Amino acid replacements in a minibinder against probable S-methyl-5'-thioinosine phosphorylase

The target is probable S-methyl-5'-thioinosine phosphorylase.

Target sequence: MQTIALAVIGGTGVYTLSQFDDVQVYEVETLYGRPSGPIRVGMLFGQRVAFFARHGEEHALPPHKINYRANIAALQQLGVSRVLALNTVGGINEAFGPRTLVCPDQLIDYTWGRVSTFCEEVGSEVLHVDFGHPYSPLLRGCLLRAARDVDVSLVEYGCYGVTQGPRLETIAEIDRLRRDGCDLVGMTGMPEAALAREKGLEYACLGIVSNWAAGCGDGAEITMGEILSNVATAFSCLPELISKVARE

Starting binder sequence: SRSEREREIFREMQEEIEEAAEEFEEFLEEEGGGMSNADLMSLVAEFQDVVGDIIRRKQRRLQ

The two are predicted to dock like this:
């Protein structure tokens, strides 16, 4: 089997990138249960890239019901070594407004009750992964260089506050995240990053700011149409950006 | 050169996707208030099909 240069985990928009002719579809079973859906592998401008929808192909899985362990294990079983996560996020810091693309360098986990480690058995060797820098500097570097090569504006830093969902955050909760140093908020950054680290995968995040977080920006009501429009506009550069990352 | 041709194809691809996204955005501004969530999701799927077709066509020109 030819090497998969990069896996892209994303939401509904990831299927835009996986609708090629001759896509190979893998239904992978894991020791941790079933992944969110099939993994679709195709050629993106000469690079073999895997595409995977974390919420499932019909977006039926809410963020707290995703089987993150099965998803990461399935990618590893296919021989993936590098994962680029696409995350739709809300902006907190004024520099992180709608349509901003971001490569965060830190995260804070505010989630609870999610199964967050492959280390299950009492009495087995406990794995204490180093996680001070939750994203791969090598893969982040690939993304930052790729963005410069294609003249895409990308914020090269930021702290992703990961919340439990599925409800959106209160203004007071966002104020807490801001005080803690969060620039962004979303619901799917953890435990995905930690599980990738446990499996030795290089992992980085490309954040797509779809809206201001509660109480941020001008306070205008956020509609589904505006969210979809902002995400759609950001997707114009993704095929080239992803292909460049995969080539490195 | 191949590098110059590749860059032009990517530029054309980005421009075509941007145009499609602008048409999608304009349609949502004019019609979206009267659409159900199911109709909105169907419209998103149509947009995604347009983008996918653009990518396939540009990829073929490169190879």
């Amino acid at each position: 089997m030819q090497t998969i240069a990069l896996a892209v985990i994303g939401g509904t928009g990831v299927y835009t990138l996986s609708q090629f002719d001759d896509v190979q579809v893998y239904e992978v079973e894991t020791l941790y249960g079933r992944p969110s859906g099939p993994i679709r592998v195709g050629m993106l401008f000469g690079q073999r890239v895997a595409f995977f929808a974390r919420h499932g192909e019909e977006h039926a899985l809410p963020p707290h019901k995703i089987n993150y362990r099965a998803n990461i294990a399935a990618l590893q079983q296919l021989g993936v070594s590098r994962v680029l996560a696409l995350n739709t996020v809300g902006g907190i810091n004024e520099a992180f407004g709608p349509r901003t693309l971001v490569c965060p360098d830190q995260l804070i986990d505010y989630t609870w009750g999610r199964v967050s480690t492959f280390c299950e058995e009492v009495g087995s060797e406990v794995l204490h992964v180093d996680f001070g820098h939750p994203y791969s500097p090598l893969l982040r570097g690939c993304l930052l260089r790729a963005a410069r090569d294609v003249d895409v504006s990308l914020v090269e830093y930021g702290c992703y506050g990961v919340t439990q969902g599925p409800r959106l955050e209160t203004i007071a909760e966002i104020d807490r995240l801001r005080r803690d140093g969060c620039d962004l908020v979303g619901m799917t950054g953890m435990p995905e990053a930690a599980l990738a680290r446990e499996k030795g995968l290089e992992y980085a995040c490309l954040g797509i700011v779809s809206n201001w977080a509660a109480g941020c920006g001008d306070g205008a009501e956020i509609t589904m149409g505006e969210i979809l429009s902002n995400v759609a506009t950001a997707f114009s550069c993704l095929p080239e950006l992803i292909s460049k990352v995969a080539r490195e | 050169s191949r590098s110059e041709r590749e860059r032009e194809i990517f530029r054309e691809m980005q421009e075509e996707i941007e145009e499609a996204a602008e048409e999608f955005e304009e349609f949502l501004e004019e019609e979206g208030g009267g659409m159900s969530n199911a109709d909105l999701m169907s419209l998103v799927a149509e947009f995604q099909d347009v983008v996918g077709d653009i990518i396939r066509r540009k990829q073929r020109r490169l190879q």

All structures and outcomes here are computational predictions about the binding interface, not measurements.

1. The starting binder is the first reference, the design against which a variant is judged. F10M replaces a phenylalanine on its first helix that rests against target F45 and E240. The variant's predicted binding is far weaker than that of the reference, and the replacement is dropped. No reliable bound arrangement emerges, so contacts cannot explain the result. Losing the aromatic ring beside target F45 may matter in this particular sequence.

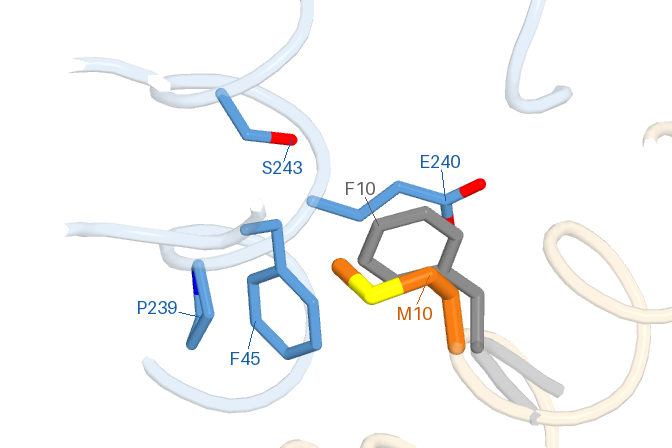
F10M overlaid on the earlier design's pose, with the old side chain gray, the new one orange, and target F45, P239, E240 and S243 blue. Throughout, dashed lines are the polar contacts of just the one model drawn; some don't hold up in repeat predictions, and the text doesn't count them.

2. V44F enlarges a residue on the binder's second helix that touches target L228. With it in place, the binder is expected to bind far better, and this variant becomes the reference. The phenylalanine keeps the L228 contact and also reaches target G13 and A232. Elsewhere, binder N37, M41 and F47 gain contacts with target M224, L228 and F235, respectively. The ring probably fills nonpolar space between a target loop and helix that valine is too short to span.

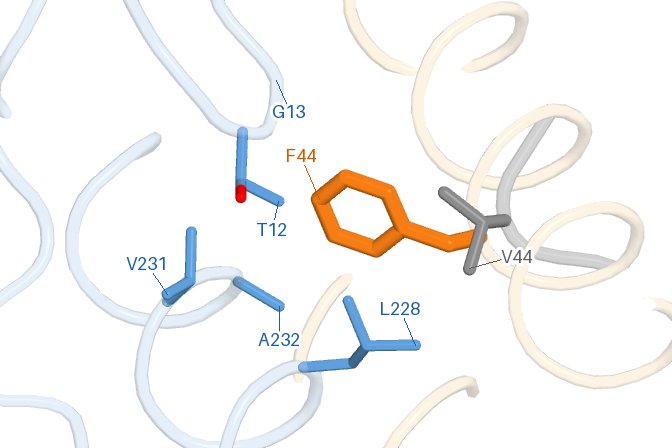
V44F among target T12, G13, L228, V231 and A232.

3. I17S puts a small polar residue in place of a first-helix isoleucine that lies against target F235 and S236. The replacement is a large predicted loss for binding and is discarded. The variant cannot be placed on the target with confidence. A reasonable inference is that serine covers too little of the target helix and brings a hydroxyl that is costly to bury.

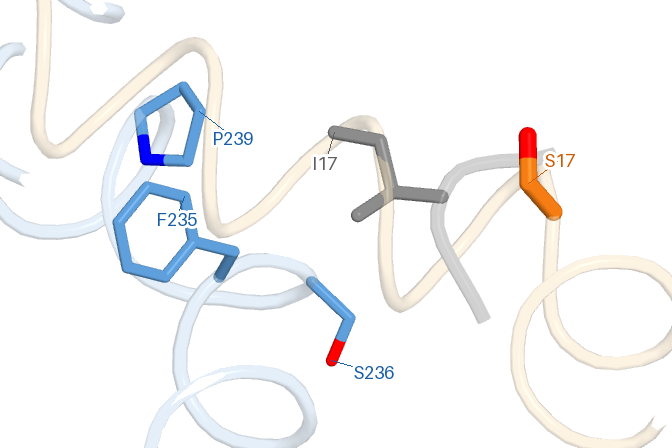
I17S overlaid on the earlier design's pose, beside target F235, S236 and P239.

4. E18T shortens a first-helix glutamate that leans on target S236. Computed binding is on par with that of the reference, which stays unchanged. Threonine only grazes S236, while binder F24 gains a contact with target S229 and binder V51 loses one with target F235. The length and charge of the glutamate seem to contribute little.

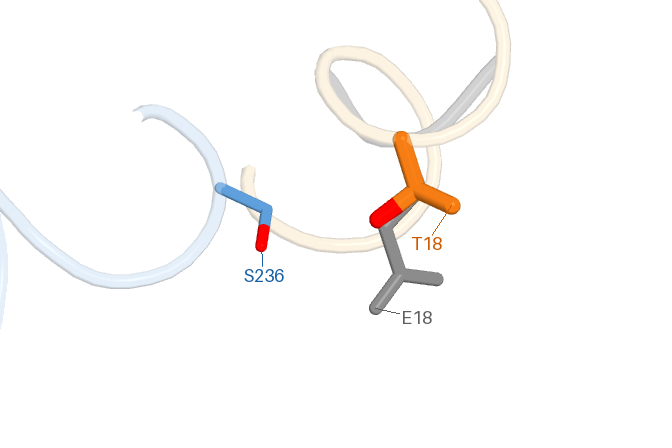
E18T next to target S236.

5. Q59N alters a second-helix glutamine that hydrogen-bonds to the backbone of target M43 and F45 and touches target L44 and F45. With this replacement, the binder is predicted to bind about the same, so Q59 stays. Asparagine preserves the backbone bonds and the F45 contact, but not the one with L44. Binder Q48 also loses hydrogen bonds to target G13 and T16, and binder I55 parts from target F45. Either amide appears able to pair with this target strand.

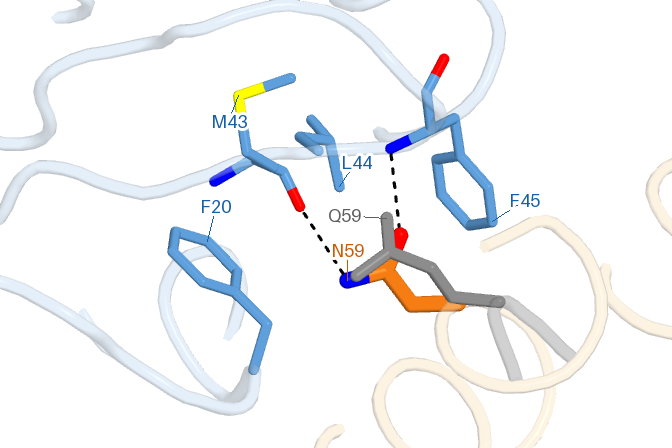
Q59N with target F20, M43, L44 and F45.

6. A21H introduces a ring where a first-helix alanine meets target A232. The replacement is modelled as neutral for binding and is not kept. Histidine touches target A232 and T233 and hydrogen-bonds to the backbone of target S229, while binder L40 gains a contact with target G225. There seems to be room here, but the cost of stripping water from a polar ring may cancel the added contacts.

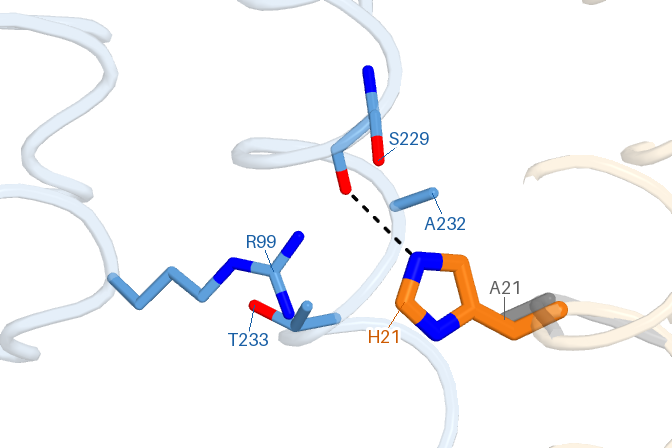
A21H near target R99, S229, A232 and T233.

7. R56D reverses the charge of a second-helix arginine that hydrogen-bonds to the backbone of target Q19 and lies against target F20. Predicted binding is far weaker than that of the reference, which keeps R56. Aspartate trades those contacts for a hydrogen bond to target S18, and binder Q48 loses its packing against target T16. A short acidic side chain probably suits this loop poorly, since the target already carries a negative charge there at D21.

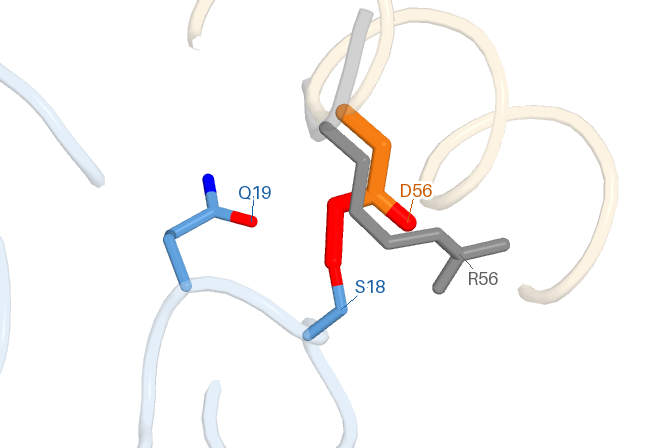
R56D near target S18 and Q19, with the old binder overlaid on the new pose.

8. L62E places an acid near the end of the binder's second helix, where leucine contacts target F45. With glutamate there, the binder is expected to bind far worse, and the leucine stays. The modelled complex is too uncertain to show new contacts. Leucine plausibly helps shield the aromatic ring from water, a role that a charged group fills badly.

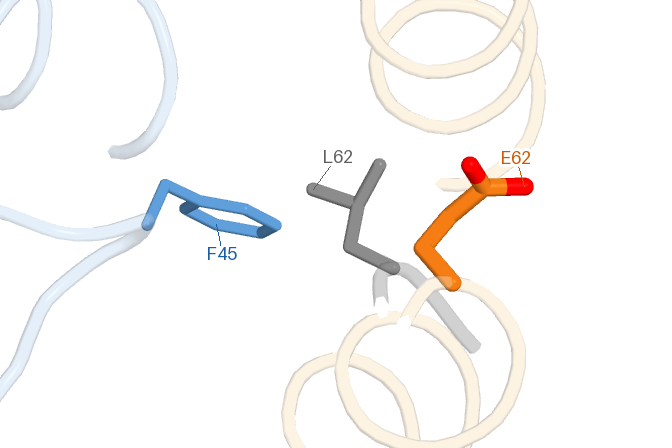
L62E overlaid on the earlier design's pose, beside target F45.

9. Q14R lengthens a first-helix residue that touches target S236. It is a predicted gain for binding and is carried into the new reference. Arginine retains the S236 contact and adds a hydrogen bond to the backbone of target V150. Binder F24 picks up target S229, while binder V51 lets go of target F235. The likely benefit is reach: the arginine stem can lie along one target helix while its tip donates a hydrogen bond to another.

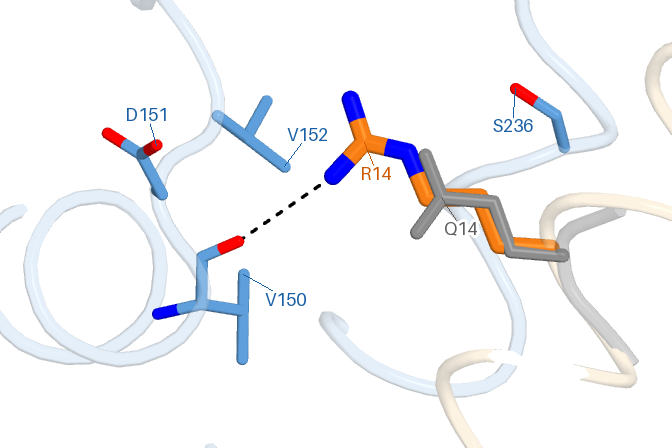
Q14R with target V150, D151, V152 and S236.

10. This round combines F10M+L28I+Q48L+R56K. In the reference, binder F10 touches target F45 and E240, and binder L28 touches target G225. Binder Q48 hydrogen-bonds to target T16 and the backbone of G13, while binder R56 bonds to the backbone of target Q19 and forms a salt bridge with target D21. The variant's computed binding is stronger, and all four replacements enter the reference. M10 and I28 keep their predecessors' partners, and K56 only brushes Q19 and D21. L48 nestles against target G13, T16 and F235, with a backbone hydrogen bond to T16. Binder E25 gains a contact with target S229, and binder I55 exchanges target F45 for L17. Nonpolar packing by L48 may help, but no replacement can be credited alone. The contacts do not explain why F10M is tolerated here after faring so badly in round 1.

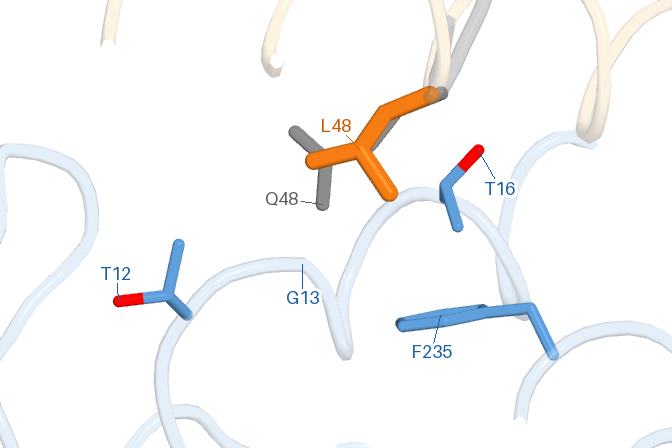
Q48L among target T12, G13, T16 and F235.

11. I28E+L48Q+K58F+Q59N alters both binder helices. Beforehand, I28 meets target G225, L48 sits against target G13, T16 and F235, K58 skims target F45, and Q59 engages target F20 and the strand from M43 to F45. With these replacements, the binder is predicted to bind worse, and none is kept. E28 still meets G225 and F58 hardly reaches F45, while Q48 makes only glancing contacts. N59 holds the backbone bonds but loses F20 and L44, and binder E25 slips off target S229. Looser packing at binder position 48 is a plausible cause, since Q59N alone is neutral in round 5, though the effects cannot be separated.

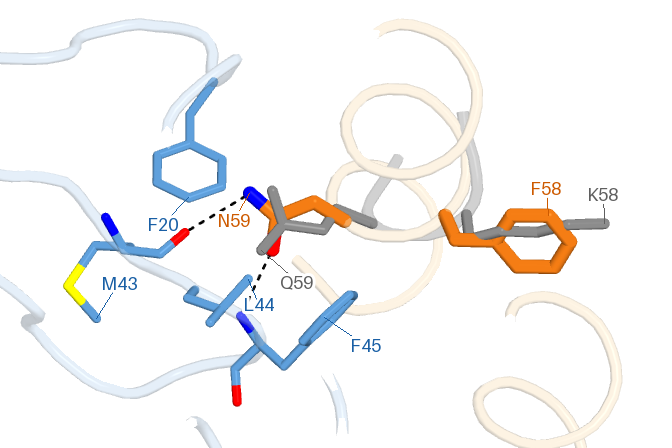
Q59N+K58F with target F20, M43, L44 and F45.

12. L40K puts a charge on the second helix, where leucine covers target M224 and G225. It is a large computed loss for binding, so the reference stands. Lysine still touches M224 but no longer G225. The branched nonpolar leucine probably fits this end of the target helix better than a flexible chain whose charged tip prefers water.

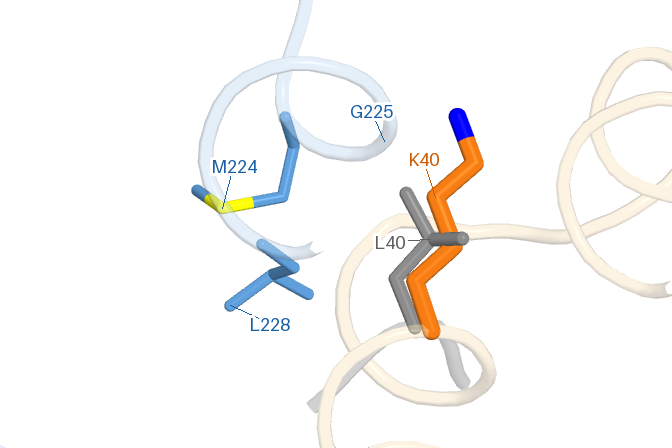
L40K beside target M224, G225 and L228.

13. E18K+A21P+M41L+Q59M replaces binder residues that contact, in order, target S236, A232, L228, and the patch formed by F20 and M43 to F45. Predicted binding is far weaker than that of the reference, and the set is discarded. K18 still touches S236 and P21 meets L228 and A232, but L41 has no lasting contact. M59 keeps the packing without the backbone hydrogen bonds. Binder L43, F44 and F47 gain contacts along the target helix, whereas binder F24 loses target S229 and A232 and binder E25 loses its salt bridge to target R99. Proline may distort the first helix, and methionine lacks an amide to pair with the strand, but neither effect is isolated.

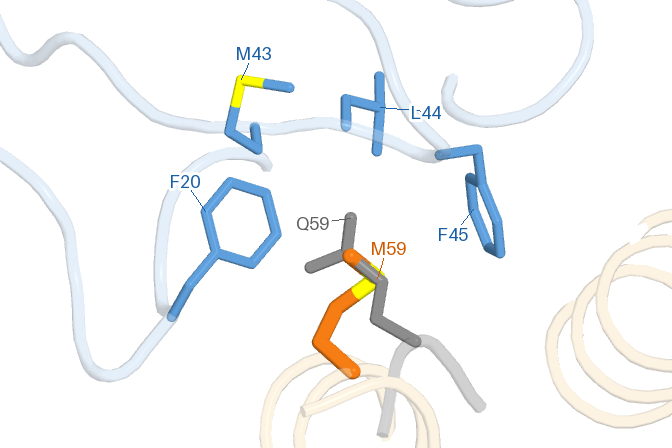
Q59M with target F20, M43, L44 and F45.

14. This round tests I28T+G52Q+K56V+K58D. Binder I28 touches target G225, the backbone of binder G52 hydrogen-bonds to target T16, K56 grazes target Q19 and D21, and K58 grazes target F45. With all four in place, the binder is expected to bind far worse, and the reference is retained. Q52 contacts target L17, but the backbone bonds from binder positions 48 and 52 to T16 disappear. T28 and V56 scarcely reach target G225 and S18, respectively, and D58 has no stable partner. A side chain at position 52 may push the helix away from T16, although the other replacements could also contribute.

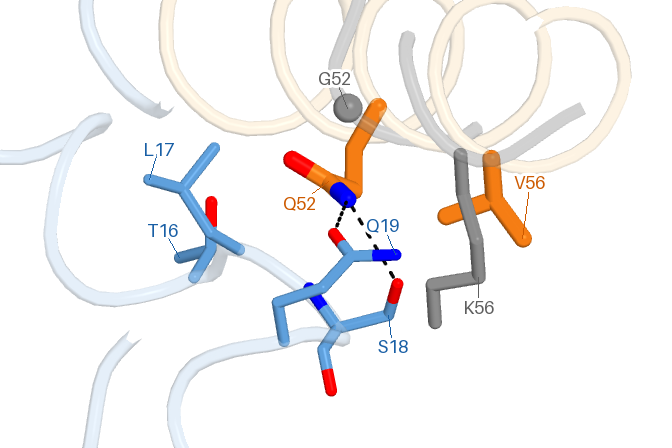
G52Q+K56V near target T16, L17, S18 and Q19, with the old binder overlaid on the new pose.

15. E25S removes a first-helix glutamate that forms a salt bridge with target R99 and rests on target S229. The replacement is predicted to be binding-neutral and is not adopted. Serine hydrogen-bonds to S229, while binder L48 loses its backbone bond to target T16. The new bond may offset the losses, or the salt bridge may be worth little in competition with water.

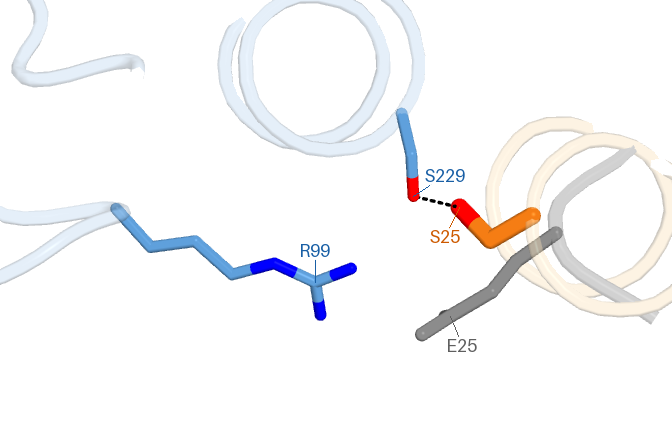
E25S with target R99 and S229.

16. E22D shortens a first-helix glutamate that has no persistent contact with the target. Modelled binding matches that of the reference, which keeps E22. Aspartate likewise stays clear of the target, so preserving the charge at this position probably leaves the interface undisturbed.

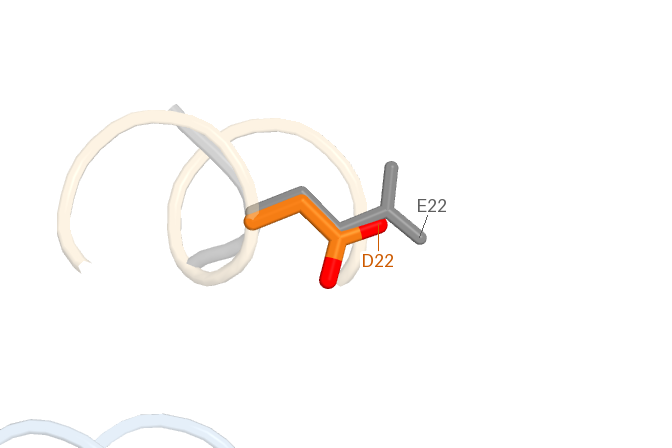
E22D, with no target residue near enough to be drawn.

The best design is the reference from round 10, carrying F10M+Q14R+L28I+V44F+Q48L+R56K. It is predicted to bind far better than the starting binder, and its interface is modelled with confidence.

Final binder sequence: SRSEREREIMREMREEIEEAAEEFEEFIEEEGGGMSNADLMSLFAEFLDVVGDIIKRKQRRLQ

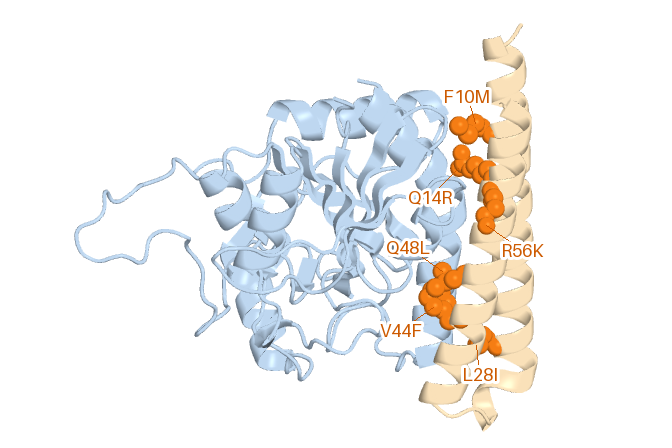
The whole final complex, with the target pale blue, the binder pale orange, and side chains that differ from the start as orange spheres.

The predictions favor a binder that lays nonpolar side chains along the target helix from M224 to P239 and the neighboring G13 and T16. An aromatic ring at binder position 44 gives the clearest single gain. Around it, they favor branched hydrophobic residues at 17 and 40, and possibly leucine at 48, whose support comes only from combined replacements. Target F45 is covered by binder M13, L62 and residue 10, where methionine is tolerated only alongside other changes.

The favored polar residues reach the target backbone: arginine at binder position 14 for target V150, and an amide at 59 for target M43 and F45. Binder position 56 appears to suit a basic residue near target D21, while positions 18, 21, 22 and 25 accept the single replacements tried without benefit.

The predictions argue against serine at binder position 17, lysine at 40, and acids at 56 or 62. Less directly, they also discourage proline at 21, losing the amide at 59, and added bulk in place of the glycine at 52.